Substitutions in a minibinder against a bacterial CMP/dCMP deaminase

A methionine on a strand, lying between two helices rich in charged residues, is the landmark of this site on the CMP/dCMP deaminase zinc-binding protein from Pseudomonadota. Every structure and effect on binding described here was predicted by computer, and none was measured.

Target sequence: MTRDRMFAHLRAANDVARDAAAHGHHPFGCVLVGPDDRILMGQGNISTVRHAETKLARRAADAYPPEFLWSCTLVSTGEPCAMCTGTLYWANIGRLVYGFEETKLLELTGDHADNPTMNLASRTVLASGQKPVEVHGPFPEMEEELLAPHIGFWQR

Starting minibinder, 85 residues: GFASPNERAMYVLRRFAAVMLEEFPGNERLEADLKRYLEFAERYDFNALTDETLEIEVRDAVESHLQVPNFSDADFERIWERLRQ

Here is the predicted structure of the unmutated complex.
């Protein structure tokens, strides 16, 4: 997957994030991309524990065998938390692409009661595993675009 | 006959949406949610799904994307059975 294709998929994930915001959910979104570079499914944030990435990875595991998912990529607008990263690991999704780090969101929105990070990067979680999950991100070039749905949302 | 698995998947999804609207008439929120769901689904590739795994995907989509108060597993099973008729 080329950098330009990662950016295109991040934009598709951001369309899902905007839809989540339109439903009153946190503006996070992700897509699952197959080995032929086609989008297989999309998922937005639902609730505090039903993060976009966790829900997507669980849906993917229900729909596709693990060997196929190893050839797939989870593309998320924001860096997945430790819960979400663990879920994609167990789903056997072979590649992670994410846009912005959580710290960039905090800089933009200020303190928010629902954002106590575990200070545990997705790469650190995956490096503790026994499978070589490929990780791409963050992409500073995409931050403004990917954070746009968050501007004003957290001040409601 | 369908020309592709994606064409068959979209036929099933559009029929599901139609039955949902018949079951919950006058629900403007549900109608809007179904339209958006179908718009996103048109961008997705369903070629690797079987009929069985498509049903699983639709059930998960209802849980994730549609706001129907008190929607149960029994409601889903009843609606899905109508698609087979």
């Amino acid at each position: 997957m080329t950098r330009d294709r990662m950016f295109a998929h991040l934009r598709a994930a951001n369309d899902v994030a905007r839809d989540a915001a339109a439903h009153g959910h946190h503006p996070f979104g992700c897509v699952l991309v197959g080995p032929d570079d086609r989008i297989l499914m999309g998922q937005g944030n639902i609730s505090t524990v039903r993060h976009a990435e966790t829900k997507l990875a669980r849906r993917a595991a229900d729909a596709y065998p693990p060997e196929f998912l190893w050839s797939c990529t989870l593309v998320s607008t924001g860096e997945p938390c430790a819960m979400c990263t663990g879920t994609l690991y167990w789903a056997n999704i072979g590649r992670l692409v994410y846009g912005f780090e959580e710290t960039k969101l905090l800089e933009l929105t200020g303190d928010h009661a629902d954002n106590p990070t575990m200070n545990l990067a997705s790469r650190t979680v995956l490096a503790s595993g026994q499978k070589p999950v490929e990780v791409h991100g963050p992409f500073p070039e995409m931050e403004e675009e990917l954070l746009a749905p968050h501007i004003g949302f957290w001040q409601r | 006959g369908f020309a592709s698995p994606n064409e068959r998947a979209m036929y099933v999804l559009r029929r599901f949406a139609a039955v949902m609207l018949e079951e919950f008439p006058g629900n403007e929120r549900l109608e809007a949610d179904l339209k958006r769901y179908l718009e996103f689904a048109e961008r997705y590739d369903f070629n690797a799904l079987t009929d069985e795994t498509l049903e699983i995907e639709v059930r998960d989509a209802v849980e994730s994307h549609l706001q129907v108060p008190n929607f149960s597993d029994a409601d889903f099973e009843r609606i899905w059975e109508r698609l087979r008729q």

The binder met the target with its second helix, its third helix and the loop between them. Each variant was made from the best design so far, called the working design, and compared with it. All substitutions were in the binder.

F40A ranked worse than the starting design. Binder Phe40, on the second helix, had rested against target Asp15, Val16 and Asp19, and with alanine the binder could not be placed reliably. A methyl group probably covered too little of that target helix.

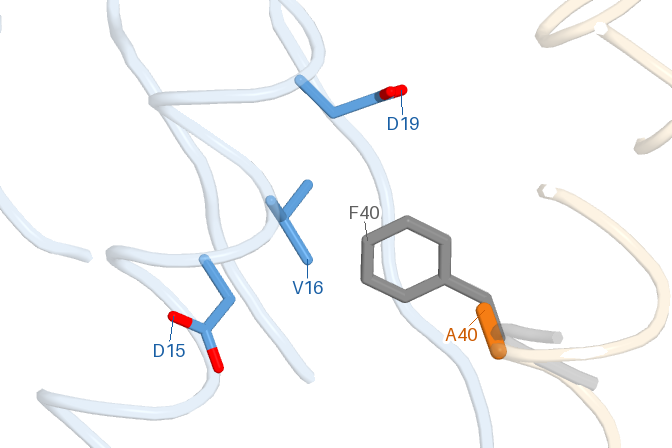
F40A near target Asp15, Val16 and Asp19, with the old side chain in gray, the new one in orange and target residues in blue. Throughout, dashed lines are the polar contacts of just the one model drawn; the discussion ignores those that don't recur across predictions.

Y44M reduced predicted binding. In the binder's loop, Tyr44 had lain across target Ile39, Leu40, Met41 and Gly42. The variant's position was uncertain, which suggests that a flexible methionine was a poor replacement for a flat ring on this largely nonpolar stretch.

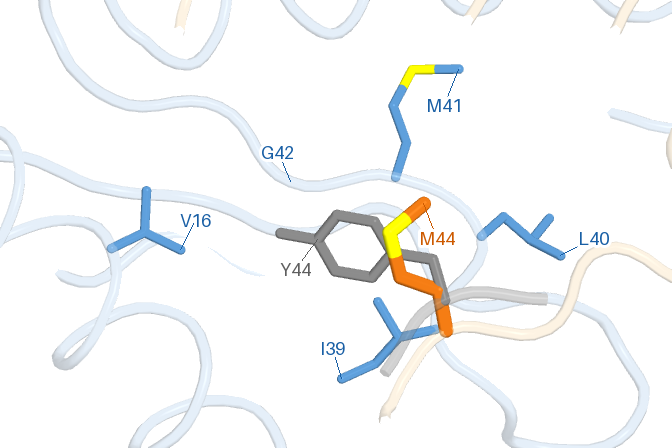
Y44M beside target Ile39, Leu40, Met41 and Gly42.

D60N improved predicted binding and was carried forward. Binder Asp60, on the third helix, had leaned on target Arg59 but also sat near the negative charge of target Asp62. Asparagine kept the arginine contact and formed a hydrogen bond with that aspartate, so the gain plausibly came from turning a repulsion into an attraction with almost no change in size.

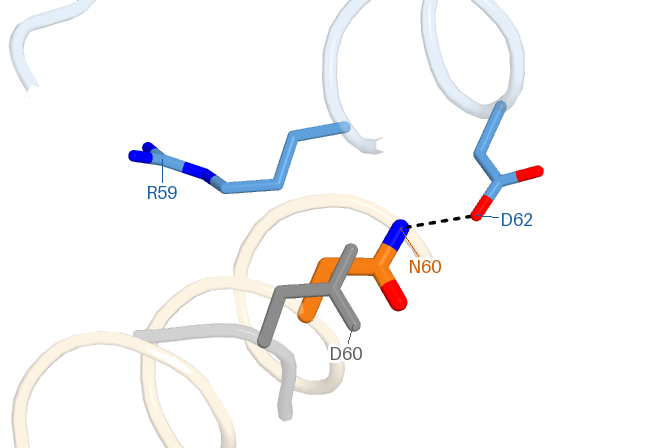
D60N with target Arg59 and Asp62.

A48V scored far below the working design. Both alanine and valine at this loop position touched target Tyr64, while binder Arg36 lost its packing against target His23. A branched side chain may have suited the loop badly, but the contacts hardly explain so large a drop.

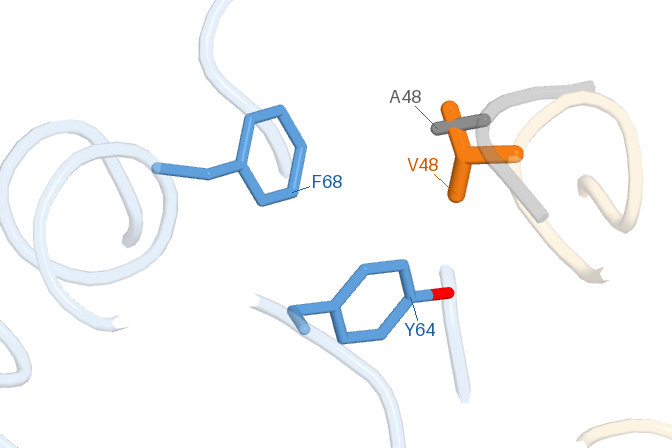
A48V near target Tyr64 and Phe68.

With N47D, predicted binding was essentially unchanged, and the asparagine was retained. Either residue at this loop position only grazed target Arg38, so the added negative charge apparently gained little from the nearby arginine.

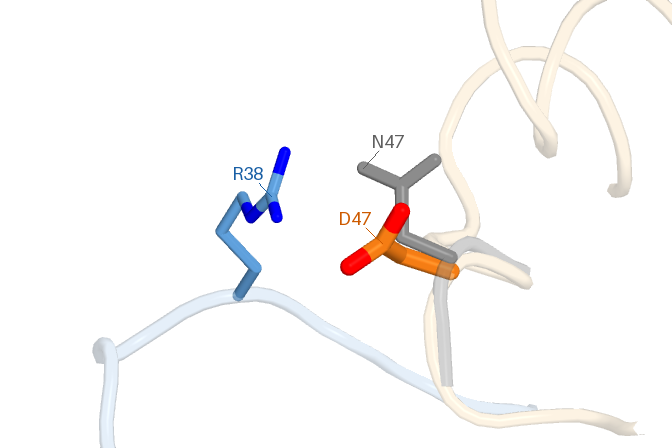
N47D next to target Arg38.

The variant combining Y44E, D45N and H65F was a far poorer predicted binder. Binder Tyr44 had covered the target strand and donated or accepted a hydrogen bond at the backbone of target Gly42. Binder Asp45 had contacted target Arg38 and Leu40 and paired its backbone with target Ile39, whereas binder His65, on the third helix, made only glancing contacts. No dependable complex emerged. Putting a charge in place of the ring is a plausible cause, but the substitutions cannot be separated.

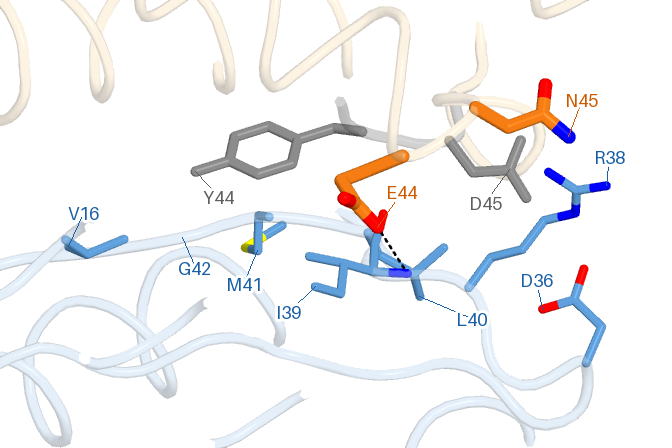
Y44E and D45N with target Asp36, Arg38 and Ile39 through Gly42.

E57L was predicted to destabilize the complex severely. Binder Glu57, on the third helix, had formed a salt bridge with target Arg59. Leucine cannot pair with a charge, which probably explains why the variant found no convincing placement.

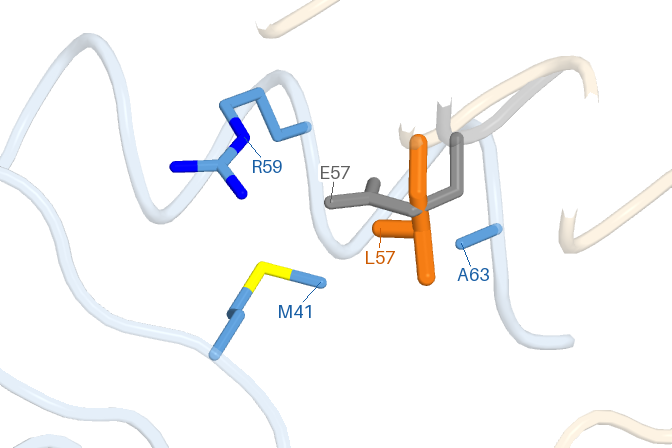
E57L laid onto the earlier design's pose, with target Met41, Arg59 and Ala63.

Y37L ranked better and joined D60N in the working design. Neither side chain at this second-helix position made a lasting contact with the target, so the effect was presumably indirect. Binder Glu57 gained a contact with target Ala63, binder His65 reached target Val16, and binder Ser64 took over from Tyr44 in hydrogen bonding to the backbone of target Gly42. Binder Arg36 stopped packing against target Asp19 and His23. The smaller side chain may have let the helices settle differently.

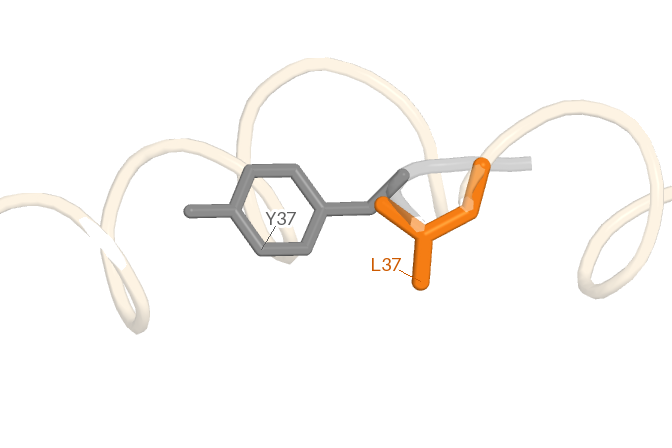
Y37L, with no target residue close enough to be drawn.

A48V, tried on this new background, ranked far worse. Alanine had brushed target Tyr64 and Phe68, but valine held no consistent contact, and the binder shifted. Despite new contacts elsewhere, binder Leu49 came away from target Ala63 and Tyr64. Both valine results suggest that this part of the loop had little tolerance for branching or bulk.

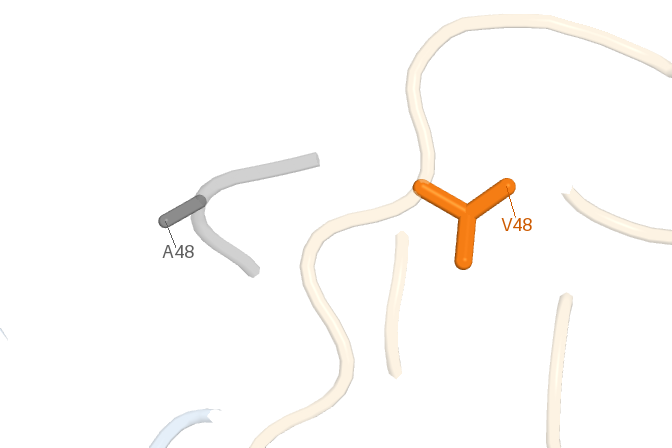
A48V, with the old binder laid onto the new pose and no target residue near enough to be drawn.

Together, D45Y, H65M and Q67Y sharply reduced predicted binding. They replaced the loop aspartate beside target Arg38, the histidine against target Val16, and a third-helix glutamine that had touched target His23 and hydrogen bonded to target His25. The resulting complex was too uncertain to interpret, and no single substitution can be blamed.

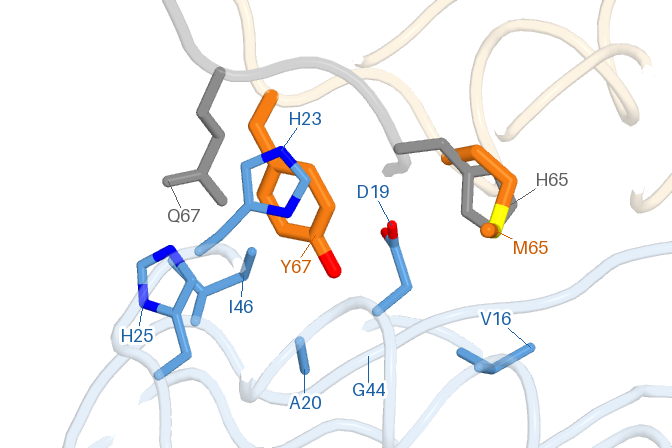
Q67Y and H65M near target Val16, His23 and His25.

D45W scored far below the working design. Binder Asp45 had rested on target Arg38, with a backbone hydrogen bond to target Ile39. Tryptophan instead lay against target Gln43 and Arg59 in a shifted complex, and the salt bridge from binder Arg36 to target Asp19 was lost. The large ring probably could not fit the original arrangement.

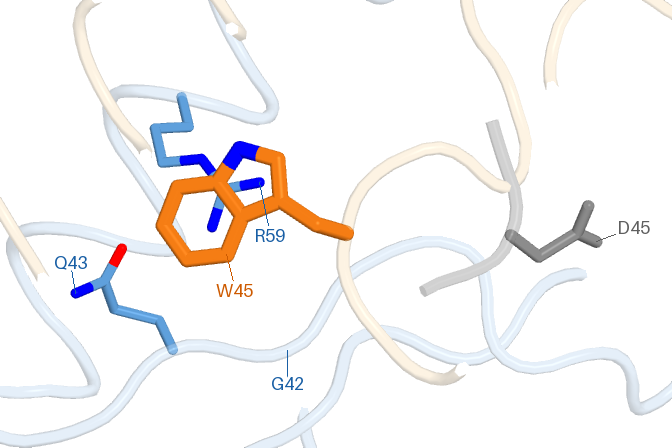
D45W with target Gly42, Gln43 and Arg59, the old binder laid onto the new pose.

A variant carrying F40L, Y44V and S64L ranked far worse. It removed the aromatic rings facing target Val16 and the target strand, along with the third-helix hydroxyl bonded to the backbone of target Gly42. The binder no longer had a well-defined position, and any of these losses could have contributed.

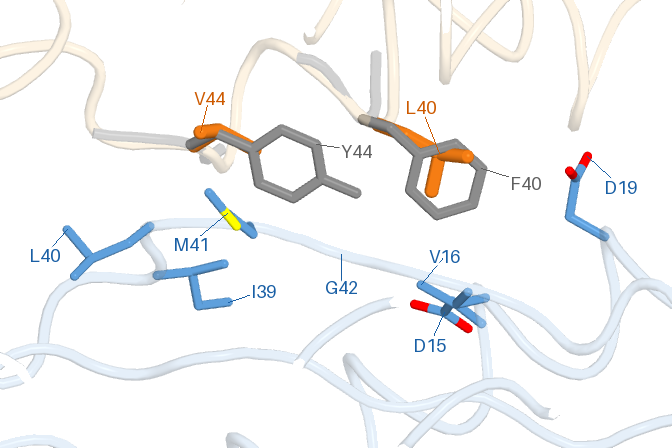
Y44V and F40L with target Asp15, Val16, Asp19 and Ile39 through Gly42.

F40R made a far poorer predicted binder. Arginine formed a salt bridge with target Asp19 but gave up the ring's packing against target Asp15, Val16 and Asp19. Binder Tyr44 also lost target Leu40, and binder Leu49 lost target Ala63. New interactions, including a salt bridge from binder Glu63 to target Arg50, apparently did not make up for the lost packing.

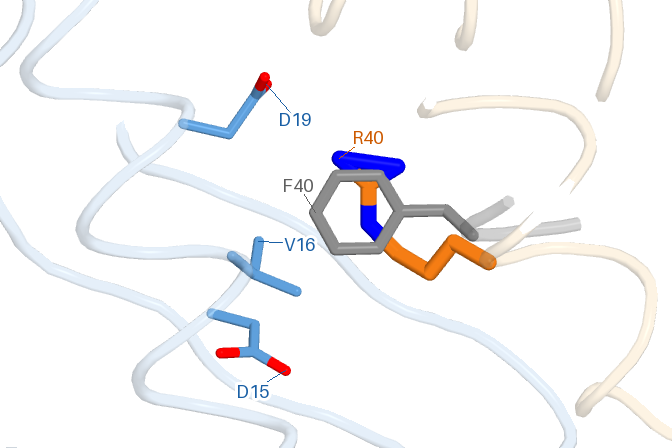
F40R facing target Asp15, Val16 and Asp19.

F40R combined with V68I and P69A greatly improved predicted binding, and all three entered the working design. This time binder Arg40 lay against target Val16 as well as pairing with target Asp19. At the end of the third helix, binder Val68 and Pro69 had made no stable contacts. The new Ile68 nestled among target Ala20, His23, His25, Gly44 and Ile46, with its backbone hydrogen bonded to His25, while binder Ala69 skimmed target His23.

Since F40R alone had been harmful on the same background, the other two substitutions made the difference, though their separate shares are unknown. Proline lacks a backbone amide hydrogen and restricts geometry, so replacing it may have let the helix end reach the target.

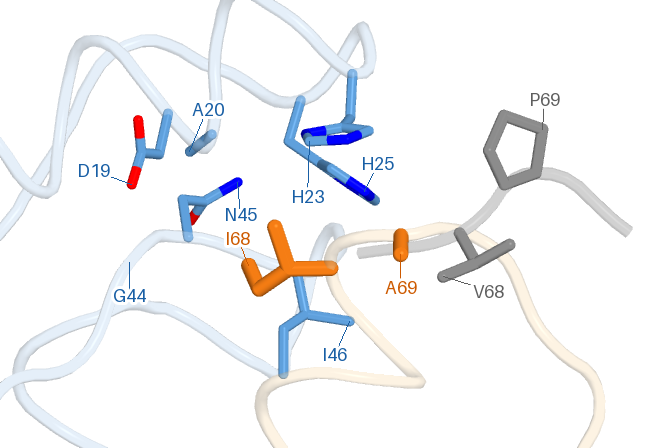
V68I and P69A with target Ala20, His23, His25, Gly44 and Ile46, the old binder laid onto the new pose.

D45E was predicted to destabilize the complex strongly. Binder Asp45 had still held its contact with target Arg38 and its backbone bond to target Ile39, whereas glutamate left the binding arrangement unresolved. The charge was the same, so side-chain length or the loop's local shape probably mattered.

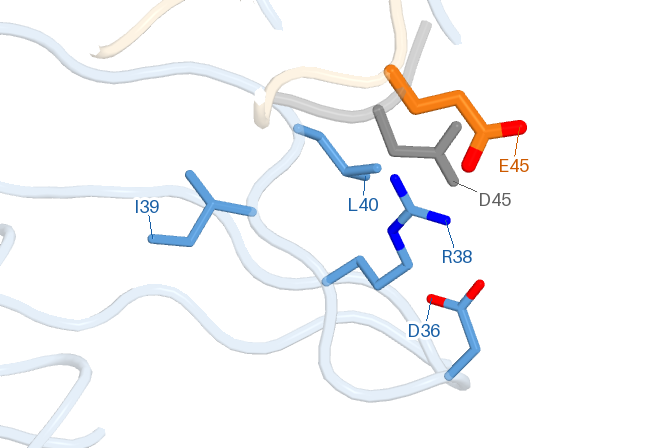
D45E laid onto the earlier design's pose, with target Asp36, Arg38, Ile39 and Leu40.

I68K ranked about level with the working design and was not adopted. Lysine kept the backbone hydrogen bond to target His25 and the contact with target His23, exchanging isoleucine's other contacts for packing and a salt bridge with target Asp19. The charge pair may have offset the lost packing, or the shared backbone bond may have mattered more than the side chain.

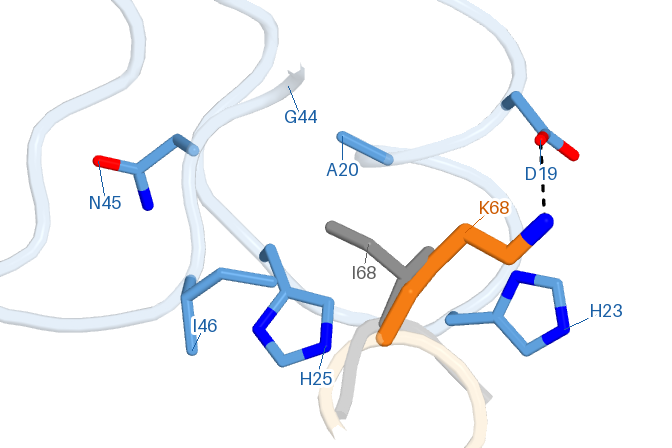
I68K near target Asp19, Ala20, His23 and His25.

The combination of D33S, D45L and I68S scored far below the working design. On the second helix, binder Ser33 lost the aspartate's hydrogen bond to target His23. Binder Leu45 held neither target Arg38 nor Ile39, and binder Ser68 kept only the backbone bond to target His25. The loop substitution is a reasonable suspect given the other results there, but it was not tested alone.

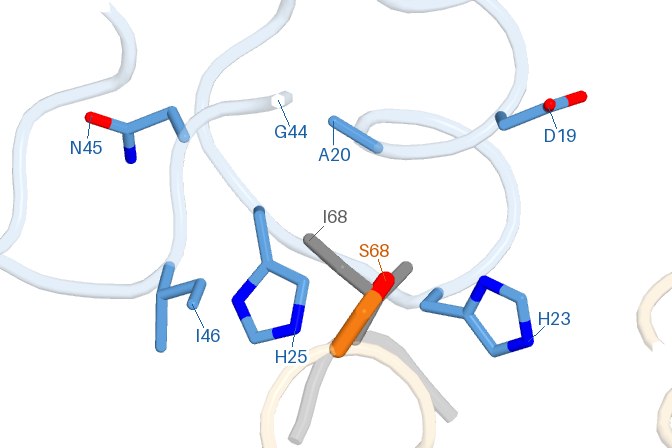
I68S with target Ala20, His23, His25, Gly44 and Ile46.

The best design overall carried Y37L, F40R, D60N, V68I and P69A. It ranked far better than the start, and its interface was predicted with confidence.

Final sequence: GFASPNERAMYVLRRFAAVMLEEFPGNERLEADLKRLLERAERYDFNALTDETLEIEVRNAVESHLQIANFSDADFERIWERLRQ

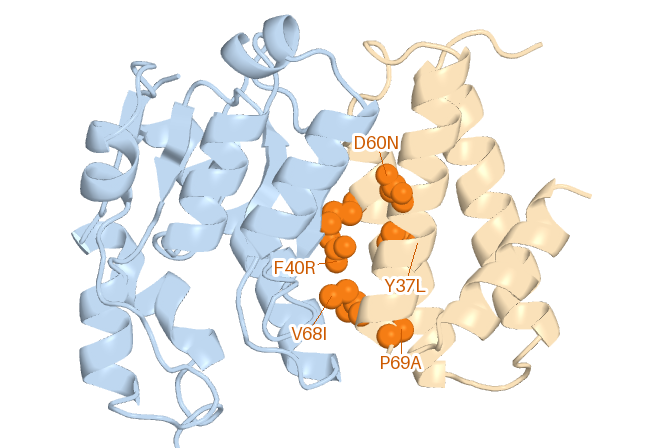
The final complex, with the target in pale blue, the binder in pale orange and the side chains that differ from the start as orange spheres.

Against this target, the predictions favored a binder loop with Tyr44 lying across target Ile39 to Met41, a short Asp45 beside target Arg38 with its backbone bonded to target Ile39, and a small Ala48. On the third helix they favored an acidic Glu57 opposite target Arg59 and a neutral, hydrogen-bonding Asn60 beside target Asp62. Away from the interface, leucine was preferred to tyrosine at binder position 37.

Binder position 40 did best with a side chain that covered target Val16, either phenylalanine or, in the company of Ile68 and Ala69, an arginine that also paired with target Asp19. At binder position 68, isoleucine and lysine served about equally, each touching target His23 with a backbone bond to target His25.

The predictions argued against alanine at binder position 40 or arginine introduced there alone, and against methionine at 44, larger residues at 45, valine at 48 and leucine at 57. Like charges needed judging case by case: removing one helped at binder position 60, yet every variant that replaced binder Asp45 ranked far worse, despite its closeness to target Asp36.